The target is a eukaryotic hemerythrin-like domain-containing protein, or possibly one domain of it. The site is a mostly helical surface where hydrophobic side chains lie among histidines and glutamates. Structures and binding outcomes here are all computed, with no experiment behind them.

Target sequence: MSTSPDTATTATTTSAPPCPEQEKSKTTPTSDDDKSGEDKAASLPPLSAAEFRQYNAMADHMDMFHNHFRSTWNLLWSACESGKRPAGMSLRAFINQGLQFVHHLEMHHGIEEAHIFPVLARRMPEFKAGKGNGAAELLRQHRQIHKGMDGLEEYLKDVQAGREEFNLARLRERMESWSDVLWTHLDQEVKTLGAENMRKYWTLEEMKRMPM

The binder is a nanobody, which starts as: QVQLQESGGGLVQAGGSLRLSCAASGRVDSSYVMGWYRQAPGKEREFVATILSEESKYYADSVKGRFTISRDNAKNTVYLQMNSLKPEDTAVYYCAADKISLRSGDFLGVNLAYWGQGTQVTVSS

A model of the two together, with the target as the first chain:
């Protein structure tokens, strides 16, 4: 890991906490292997910078899309907190930003469920439905997020059609109910795709063939 | 490397139906997303429908419930069944495709790698 870093305001990763992340994670002794089978990532040699970049490729690409979603969420949310839309942005443009956010996030999750997660599920328990702790957690988060997206979309379309007046308190209500699961998901998915977890399941050659 | 050929356009009265086809050549298979776009005179090209899988289909709000996208991977062909047509549906309809990736969310816009030549659909009142 080195670590990037700051997306982890809350929960630490689920995978191998005993392994020091690095820079850096370079450790002279990788000898946690006297306890076999407990944590495969912790017993492996540190990745070189080039190897880390290759193993981290899906996480890096996923995080680029997730940062776009964070940015659009924050645009909407900051209006709710400040009590006014961004300077120079009409109500029509603001509503369209919210609708585009919902539609793009819905498509993003659709691609993941149809084409990304099934590939990963061939080896990774984190992506297999109905298996063990956390195995369905990302999919459960998707369902919760989709419910929240449906509520936000319904409100925005009602405003757009003139069936309801625009009100930042109502917008806040339609966002706040799923804010925590969204932000947790955006972080947790990227962590699950991180280099130290991916190396447990895939070779570097297999990583080159991942759908990215 | 990928060529797309639309067919099935024509003139139809309001309330009628048309079925568009887009045959893909080359290396198009289930690793490509395919979709339909349209451009009316004097307007910008807009998204109509896309299919990621039989379980993942997306539609513009203006066509939901009236249009159905489907795909036959064995024939490398995508279809657009257009029912309850309105004069506002009059446009040149384009097929487009790109390789499936994390970037495929751009398929709700018009930023795709491969485009067909288009087929005219005219809906008279």
């Amino acid at each position: 890991m080195s670590t990037s870093p700051d997306t982890a305001t809350t929960a630490t990763t689920t995978s191998a906490p005993p392994c020091p992340e690095q820079e850096k994670s370079k450790t002279t002794p990788t000898s946690d292997d006297d306890k076999s089978g407990e944590d495969k990532a912790a017993s492996l040699p540190p990745l070189s910078a080039a190897e880390f970049r290759q193993y981290n490729a899906m996480a890096d690409h996923m995080d680029m899309f997730h940062n776009h979603f964070r940015s659009t969420w924050n645009l909407l949310w900051s209006a709710c907190e400040s009590g006014k839309r961004p300077a120079g942005m009409s109500l029509r443009a603001f509503i369209n930003q919210g609708l585009q956010f919902v539609h793009h996030l819905e498509m993003h999750h659709g691609i993941e469920e149809a084409h990304i997660f099934p590939v990963l599920a061939r080896r990774m328990p984190e992506f297999k439905a109905g298996k063990g702790n956390g195995a369905a957690e990302l999919l459960r988060q998707h369902r919760q997020i989709h419910k929240g997206m449906d509520g936000l979309e319904e409100y925005l379309k009602d405003v757009q059609a003139g069936r309801e007046e625009f009100n930042l308190a109502r917008l806040r209500e339609r966002m706040e109910s799923w804010s925590d699961v969204l932000w947790t998901h955006l972080d947790q998915e990227v962590k699950t795709l991180g280099a130290e977890n991916m190396r447990k399941y895939w070779t570097l050659e297999e990583m080159k063939r991942m759908p990215m | 490397q990928v060529q797309l050929q639309e067919s099935g356009g024509g003139l139809v009265q309001a309330g009628g139906s048309l079925r568009l086809s887009c045959a893909a050549s080359g290396r198009v298979d289930s690793s490509y997303v395919m979709g339909w776009y349209r451009q009316a005179p004097g307007k910008e090209r807009e998204f109509v429908a896309t299919i990621l899988s039989e379980e993942s289909k997306y539609y513009a709000d203006s066509v939901k419930g009236r249009f159905t996208i489907s795909r036959d991977n064995a024939k490398n062909t995508v279809y657009l069944q257009m029912n309850s047509l309105k004069p506002e549906d009059t446009a040149v309809y384009y097929c487009a495709a790109d390789k499936i990736s994390l970037r495929s969310g751009d398929f709700l816009g018009v930023n795709l790698a491969y485009w067909g030549q288009g087929t005219q659909v005219t809906v008279s009142s």

Numbering runs sequentially along each chain and follows no antibody scheme. Each round alters the template, meaning the best design so far.

## Round 1: L52S and S53V

The predicted effect of L52S and S53V on affinity is detrimental. Together they swap the order of a hydrophobic and a polar side chain in CDR2. Neither the start nor this variant can be placed reliably on the target, so contacts offer no explanation.

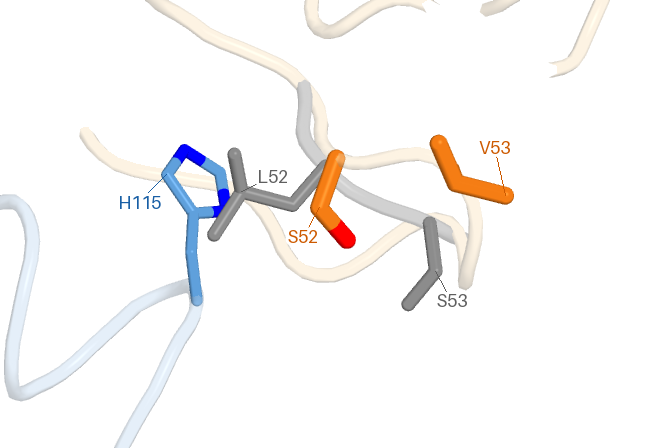
L52S and S53V near target H115, with the old binder laid onto the new pose (old side chains gray, new ones orange, target residues blue). Throughout, dashed lines are the polar contacts of just the one model drawn; a bond that most other predictions lack is treated as absent in the text.

## Round 2: L52T and L108H

Should the binder carry L52T and L108H, its affinity is expected to fall. Leucines in CDR2 and CDR3 both become more polar. The binding mode is still uncertain, and neither substitution can be blamed alone.

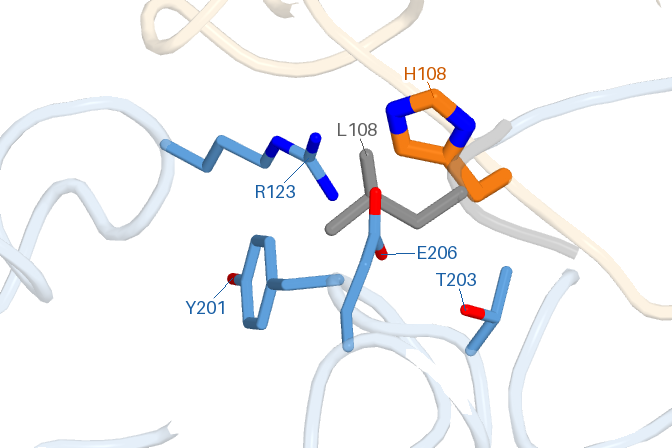
L108H near target R123, Y201, T203 and E206, with the old binder overlaid on the new pose.

## Round 3: L52I and S104N

L52I and S104N are predicted to make the binder less potent than the template. The first moves a branch point in CDR2 and the second adds an amide to CDR3, again with no dependable pose to interpret.

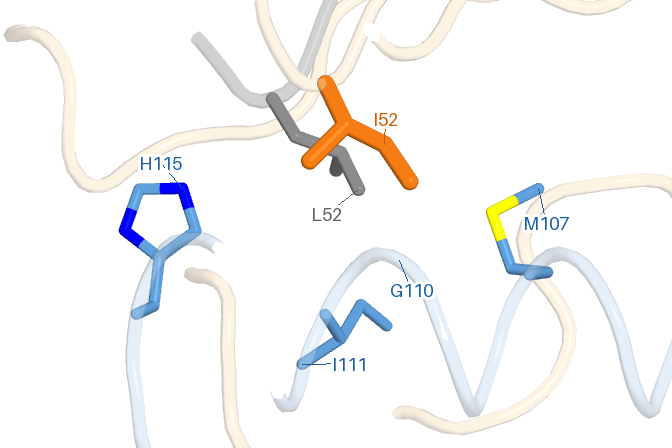
L52I beside target M107, G110, I111 and H115.

## Round 4: L52A and Y58H

For L52A with Y58H, the computed effect on affinity is harmful. Both shrink CDR2 side chains, but the model is too uncertain to show what is lost.

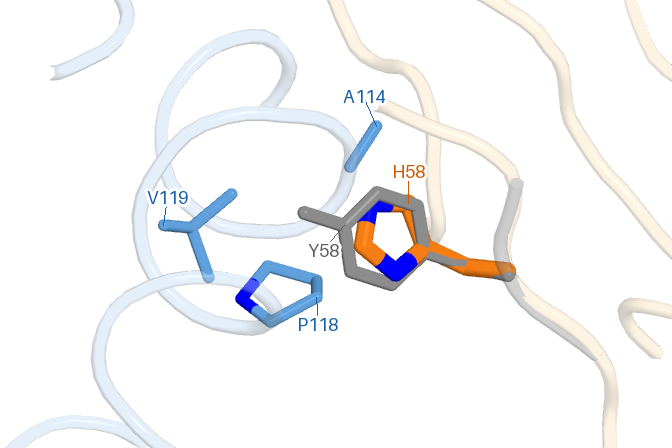
Y58H near target A114, P118 and V119, with the old binder overlaid on the new pose.

## Round 5: L52V

With L52V alone, predicted affinity falls. The pose is unresolved, but this isolated change suggests that leucine's length or shape matters in CDR2. That would fit the other losses involving position 52. The start remains the template.

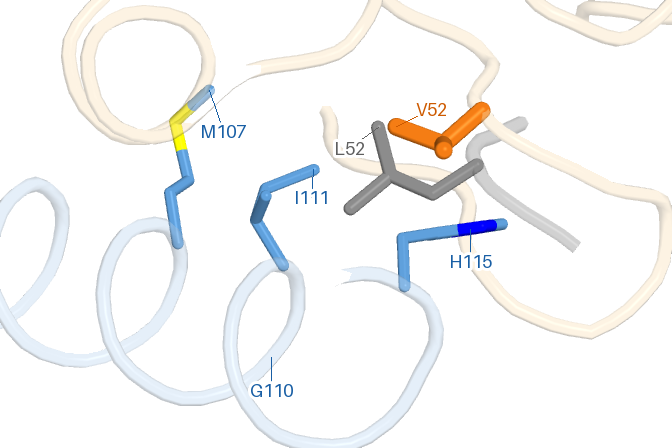
L52V beside target M107, G110, I111 and H115.

## Round 6: S56Y

S56Y makes the modelled binder more potent than the template, and is kept. A credible pose now appears, with the CDR2 tyrosine lying against target G110, E113 and A114 and hydrogen-bonding to E113. Glycine and alanine leave room on a helix surface, which a broad ring probably fills better than serine.

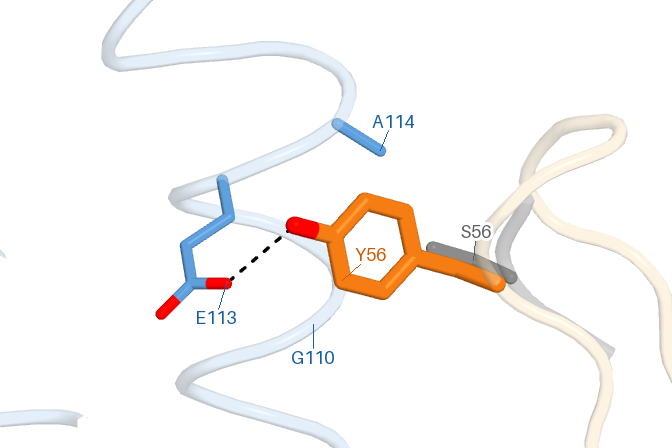
S56Y against target G110, E113 and A114.

## Round 7: G105I

The expected effect of G105I on affinity is beneficial, so it joins the template. In CDR3, glycine only grazes target H104, whereas isoleucine meets target F65, H108 and I111. The added hydrophobic packing plausibly drives the gain, even though the binder shifts and its R103 leaves target F65.

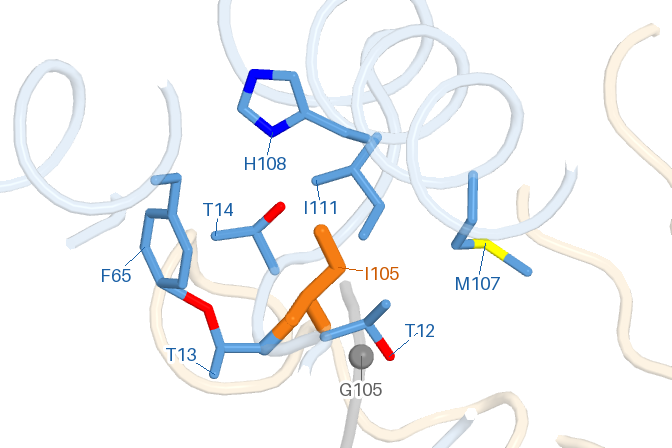
G105I near target F65, M107, H108 and I111, with the old binder overlaid on the new pose.

## Round 8: F107V and V110G

If the binder takes F107V and V110G, its predicted affinity rises, and both CDR3 substitutions carry forward. The bulky phenylalanine only brushes target I111, while valine settles against target M107 as the pose shifts. Binder position 110 has no lasting contact before or after. Better fit or a freer loop could be responsible.

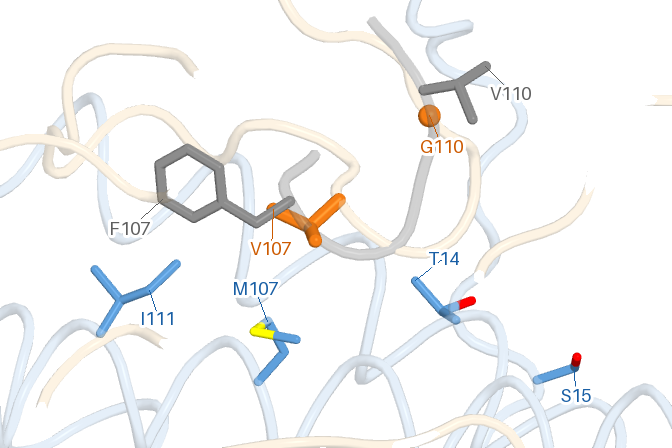
F107V and V110G with target T14, S15, M107 and I111.

## Round 9: V33L and Y58F

V33L and Y58F are predicted to yield a more potent binder, which becomes the template. Position 33 in CDR1 makes no consistent target contact in either form, and either ring at CDR2 position 58 rests on target E106 and M107. The contacts do not explain this gain.

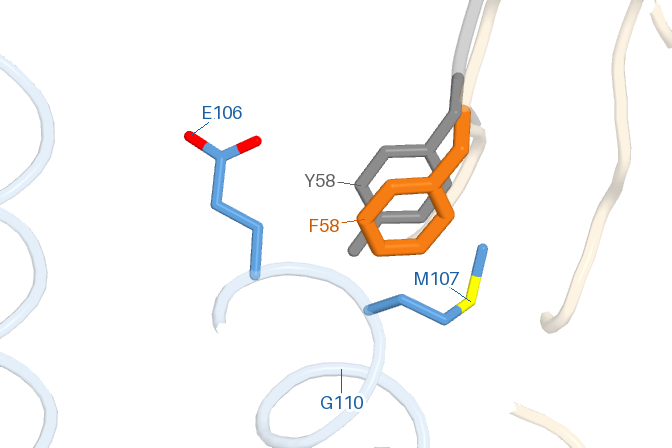
Y58F beside target E106, M107 and G110.

## Round 10: Y56F

The modelled effect of Y56F on affinity is detrimental, so tyrosine stays. Phenylalanine covers the same target residues but cannot hydrogen-bond to E113, suggesting that the hydroxyl matters. Elsewhere, binder L52 gains contact with target H115, and binder K64 loses its salt bridge to target E153.

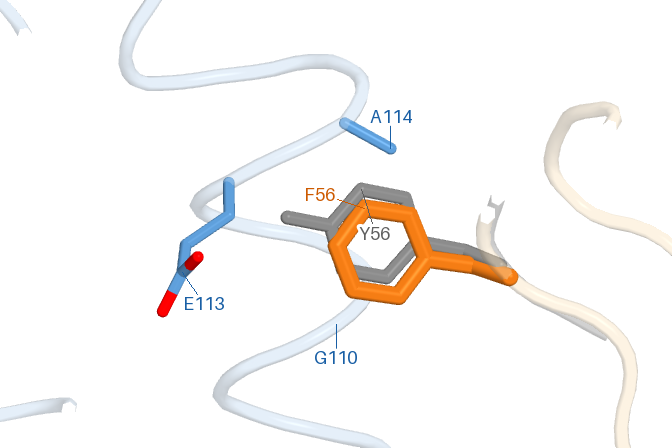
Y56F against target G110, E113 and A114.

## Round 11: S101K and L102G

Should the binder carry S101K and L102G, its computed affinity drops sharply, and the pair is discarded. In the template's CDR3, S101 touches target M212, while L102 nestles among target H61, M62, F65, I116 and M212. The variant has no reliable pose. Emptying that largely hydrophobic pocket is a likely cause, though the long, charged lysine may contribute.

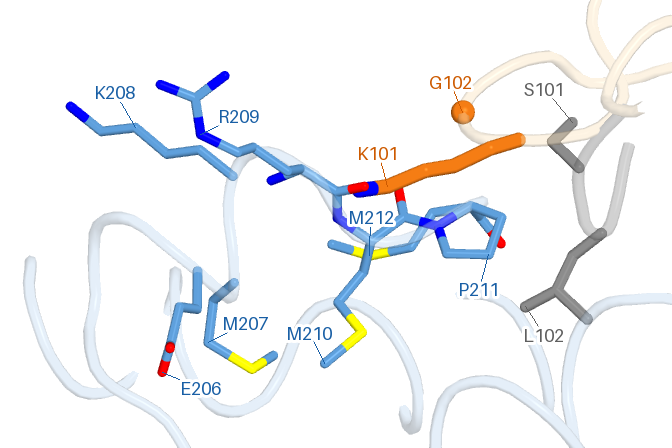
S101K and L102G laid onto the earlier pose, near target residues E206 through M212.

## Round 12: Y56L and I100V

Y56L and I100V are expected to leave the binder far less potent than the template, so neither is kept. L56 touches only target G110, giving up A114 and the E113 hydrogen bond. Binder L52 also loses target G110, and binder K64 its salt bridge. In CDR3, V100 still meets target H115. The missing ring looks the likelier cause, but this pair cannot prove it.

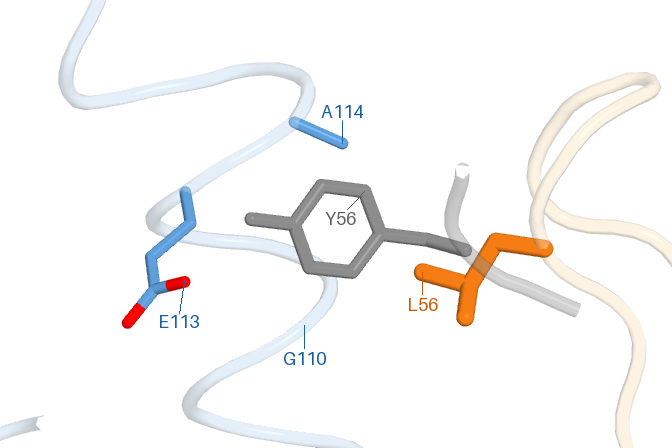
Y56L beside target G110, E113 and A114.

## Round 13: Y56F and R103S

The predicted effect of Y56F with R103S is unfavorable, and the template stands. The hydrogen bond to target E113 disappears again. Binder R103, back against target F65 in this template, becomes a serine that only skims H61, F65 and M212. Binder L52 and L108 pick up target M107 and H103 respectively, apparently without compensating. Since Y56F also loses alone, the serine's effect is unclear.

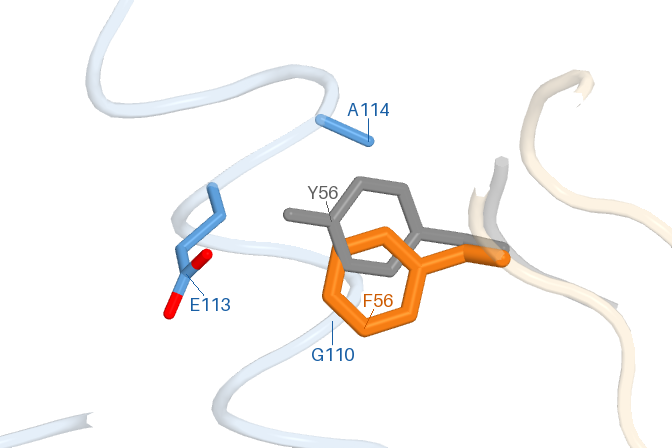
Y56F with target G110, E113 and A114.

## Round 14: R103H and L108R

With R103H and L108R in CDR3, affinity is predicted to rise, and both enter the template. The new histidine keeps contact with target F65 and adds a hydrogen bond to target H61. Position 108 trades target H104 and M107 for target H103.

Binder L52 gains target M107 and A114 but loses a backbone hydrogen bond to H115. Binder D61 reaches target K157, while binder K64 loses its salt bridge and binder S101 leaves target M212. The histidine's hydrogen bond may help, but neither substitution can claim the credit alone.

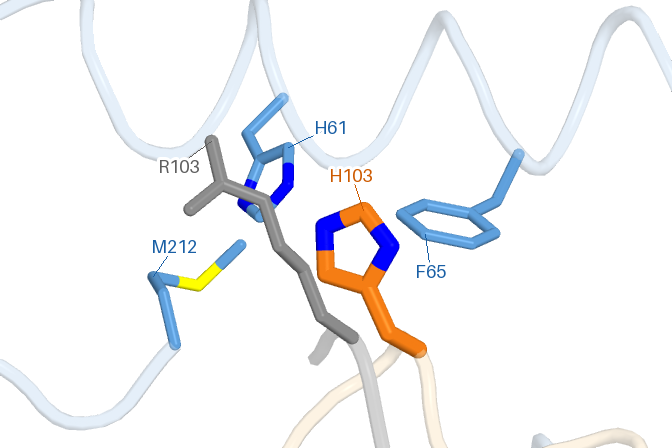
R103H beside target H61, F65 and M212.

## Round 15: L102T and R108H

L102T and R108H make the modelled binder far less potent than the template, and are dropped. The binder adopts a different pose, in which its T102 has no stable contact and its H108 scarcely reaches target V119. Threonine is probably too small and polar for leucine's pocket, though a second substitution again clouds the inference.

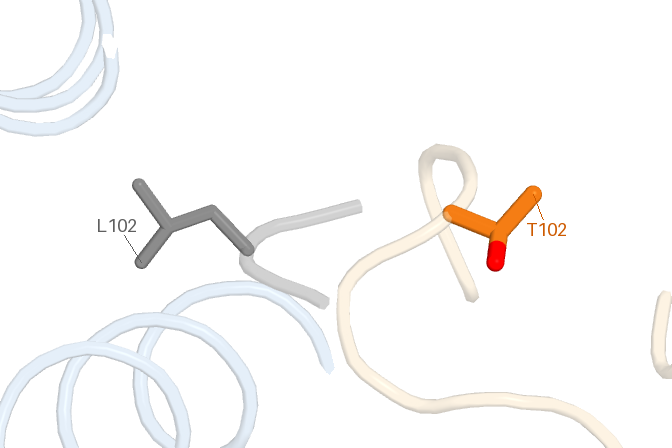
L102T, with the old binder overlaid on the new pose and no target residue close enough to draw.

## The best design

The round 14 design ranks highest, far above the start, with a confidently predicted interface. It carries V33L, S56Y, Y58F, R103H, G105I, F107V, L108R and V110G.

Its sequence is: QVQLQESGGGLVQAGGSLRLSCAASGRVDSSYLMGWYRQAPGKEREFVATILSEEYKFYADSVKGRFTISRDNAKNTVYLQMNSLKPEDTAVYYCAADKISLHSIDVRGGNLAYWGQGTQVTVSS

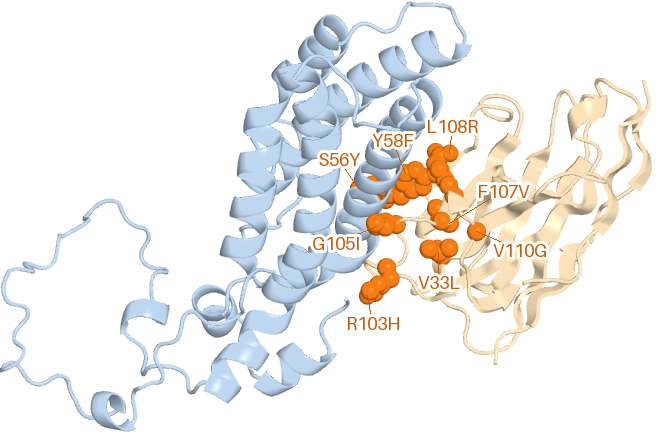
The final complex, with the target pale blue, the binder pale orange and side chains that differ from the start as orange spheres.

## What this target wants

The predictions favor hydrophobic packing from CDR2 and CDR3, supported by well-placed hydrogen bonds. In CDR2, that means leucine at 52, an aromatic ring at 58, and tyrosine at 56 to cover target G110 and A114 while bonding to E113.

In CDR3, they favor leucine at 102 and isoleucine at 105 around target F65, with I100 against target H115. Histidine at 103, a compact valine at 107 and arginine at 108 also feature, though each is supported only as part of a pair. In the framework, the acidic D61 adds a salt bridge to target K157.

The changes to avoid are replacing L52, stripping Y56 of its hydroxyl or ring, and putting a small or polar residue at 102. Every variant that does one of these is predicted to bind less well than its template.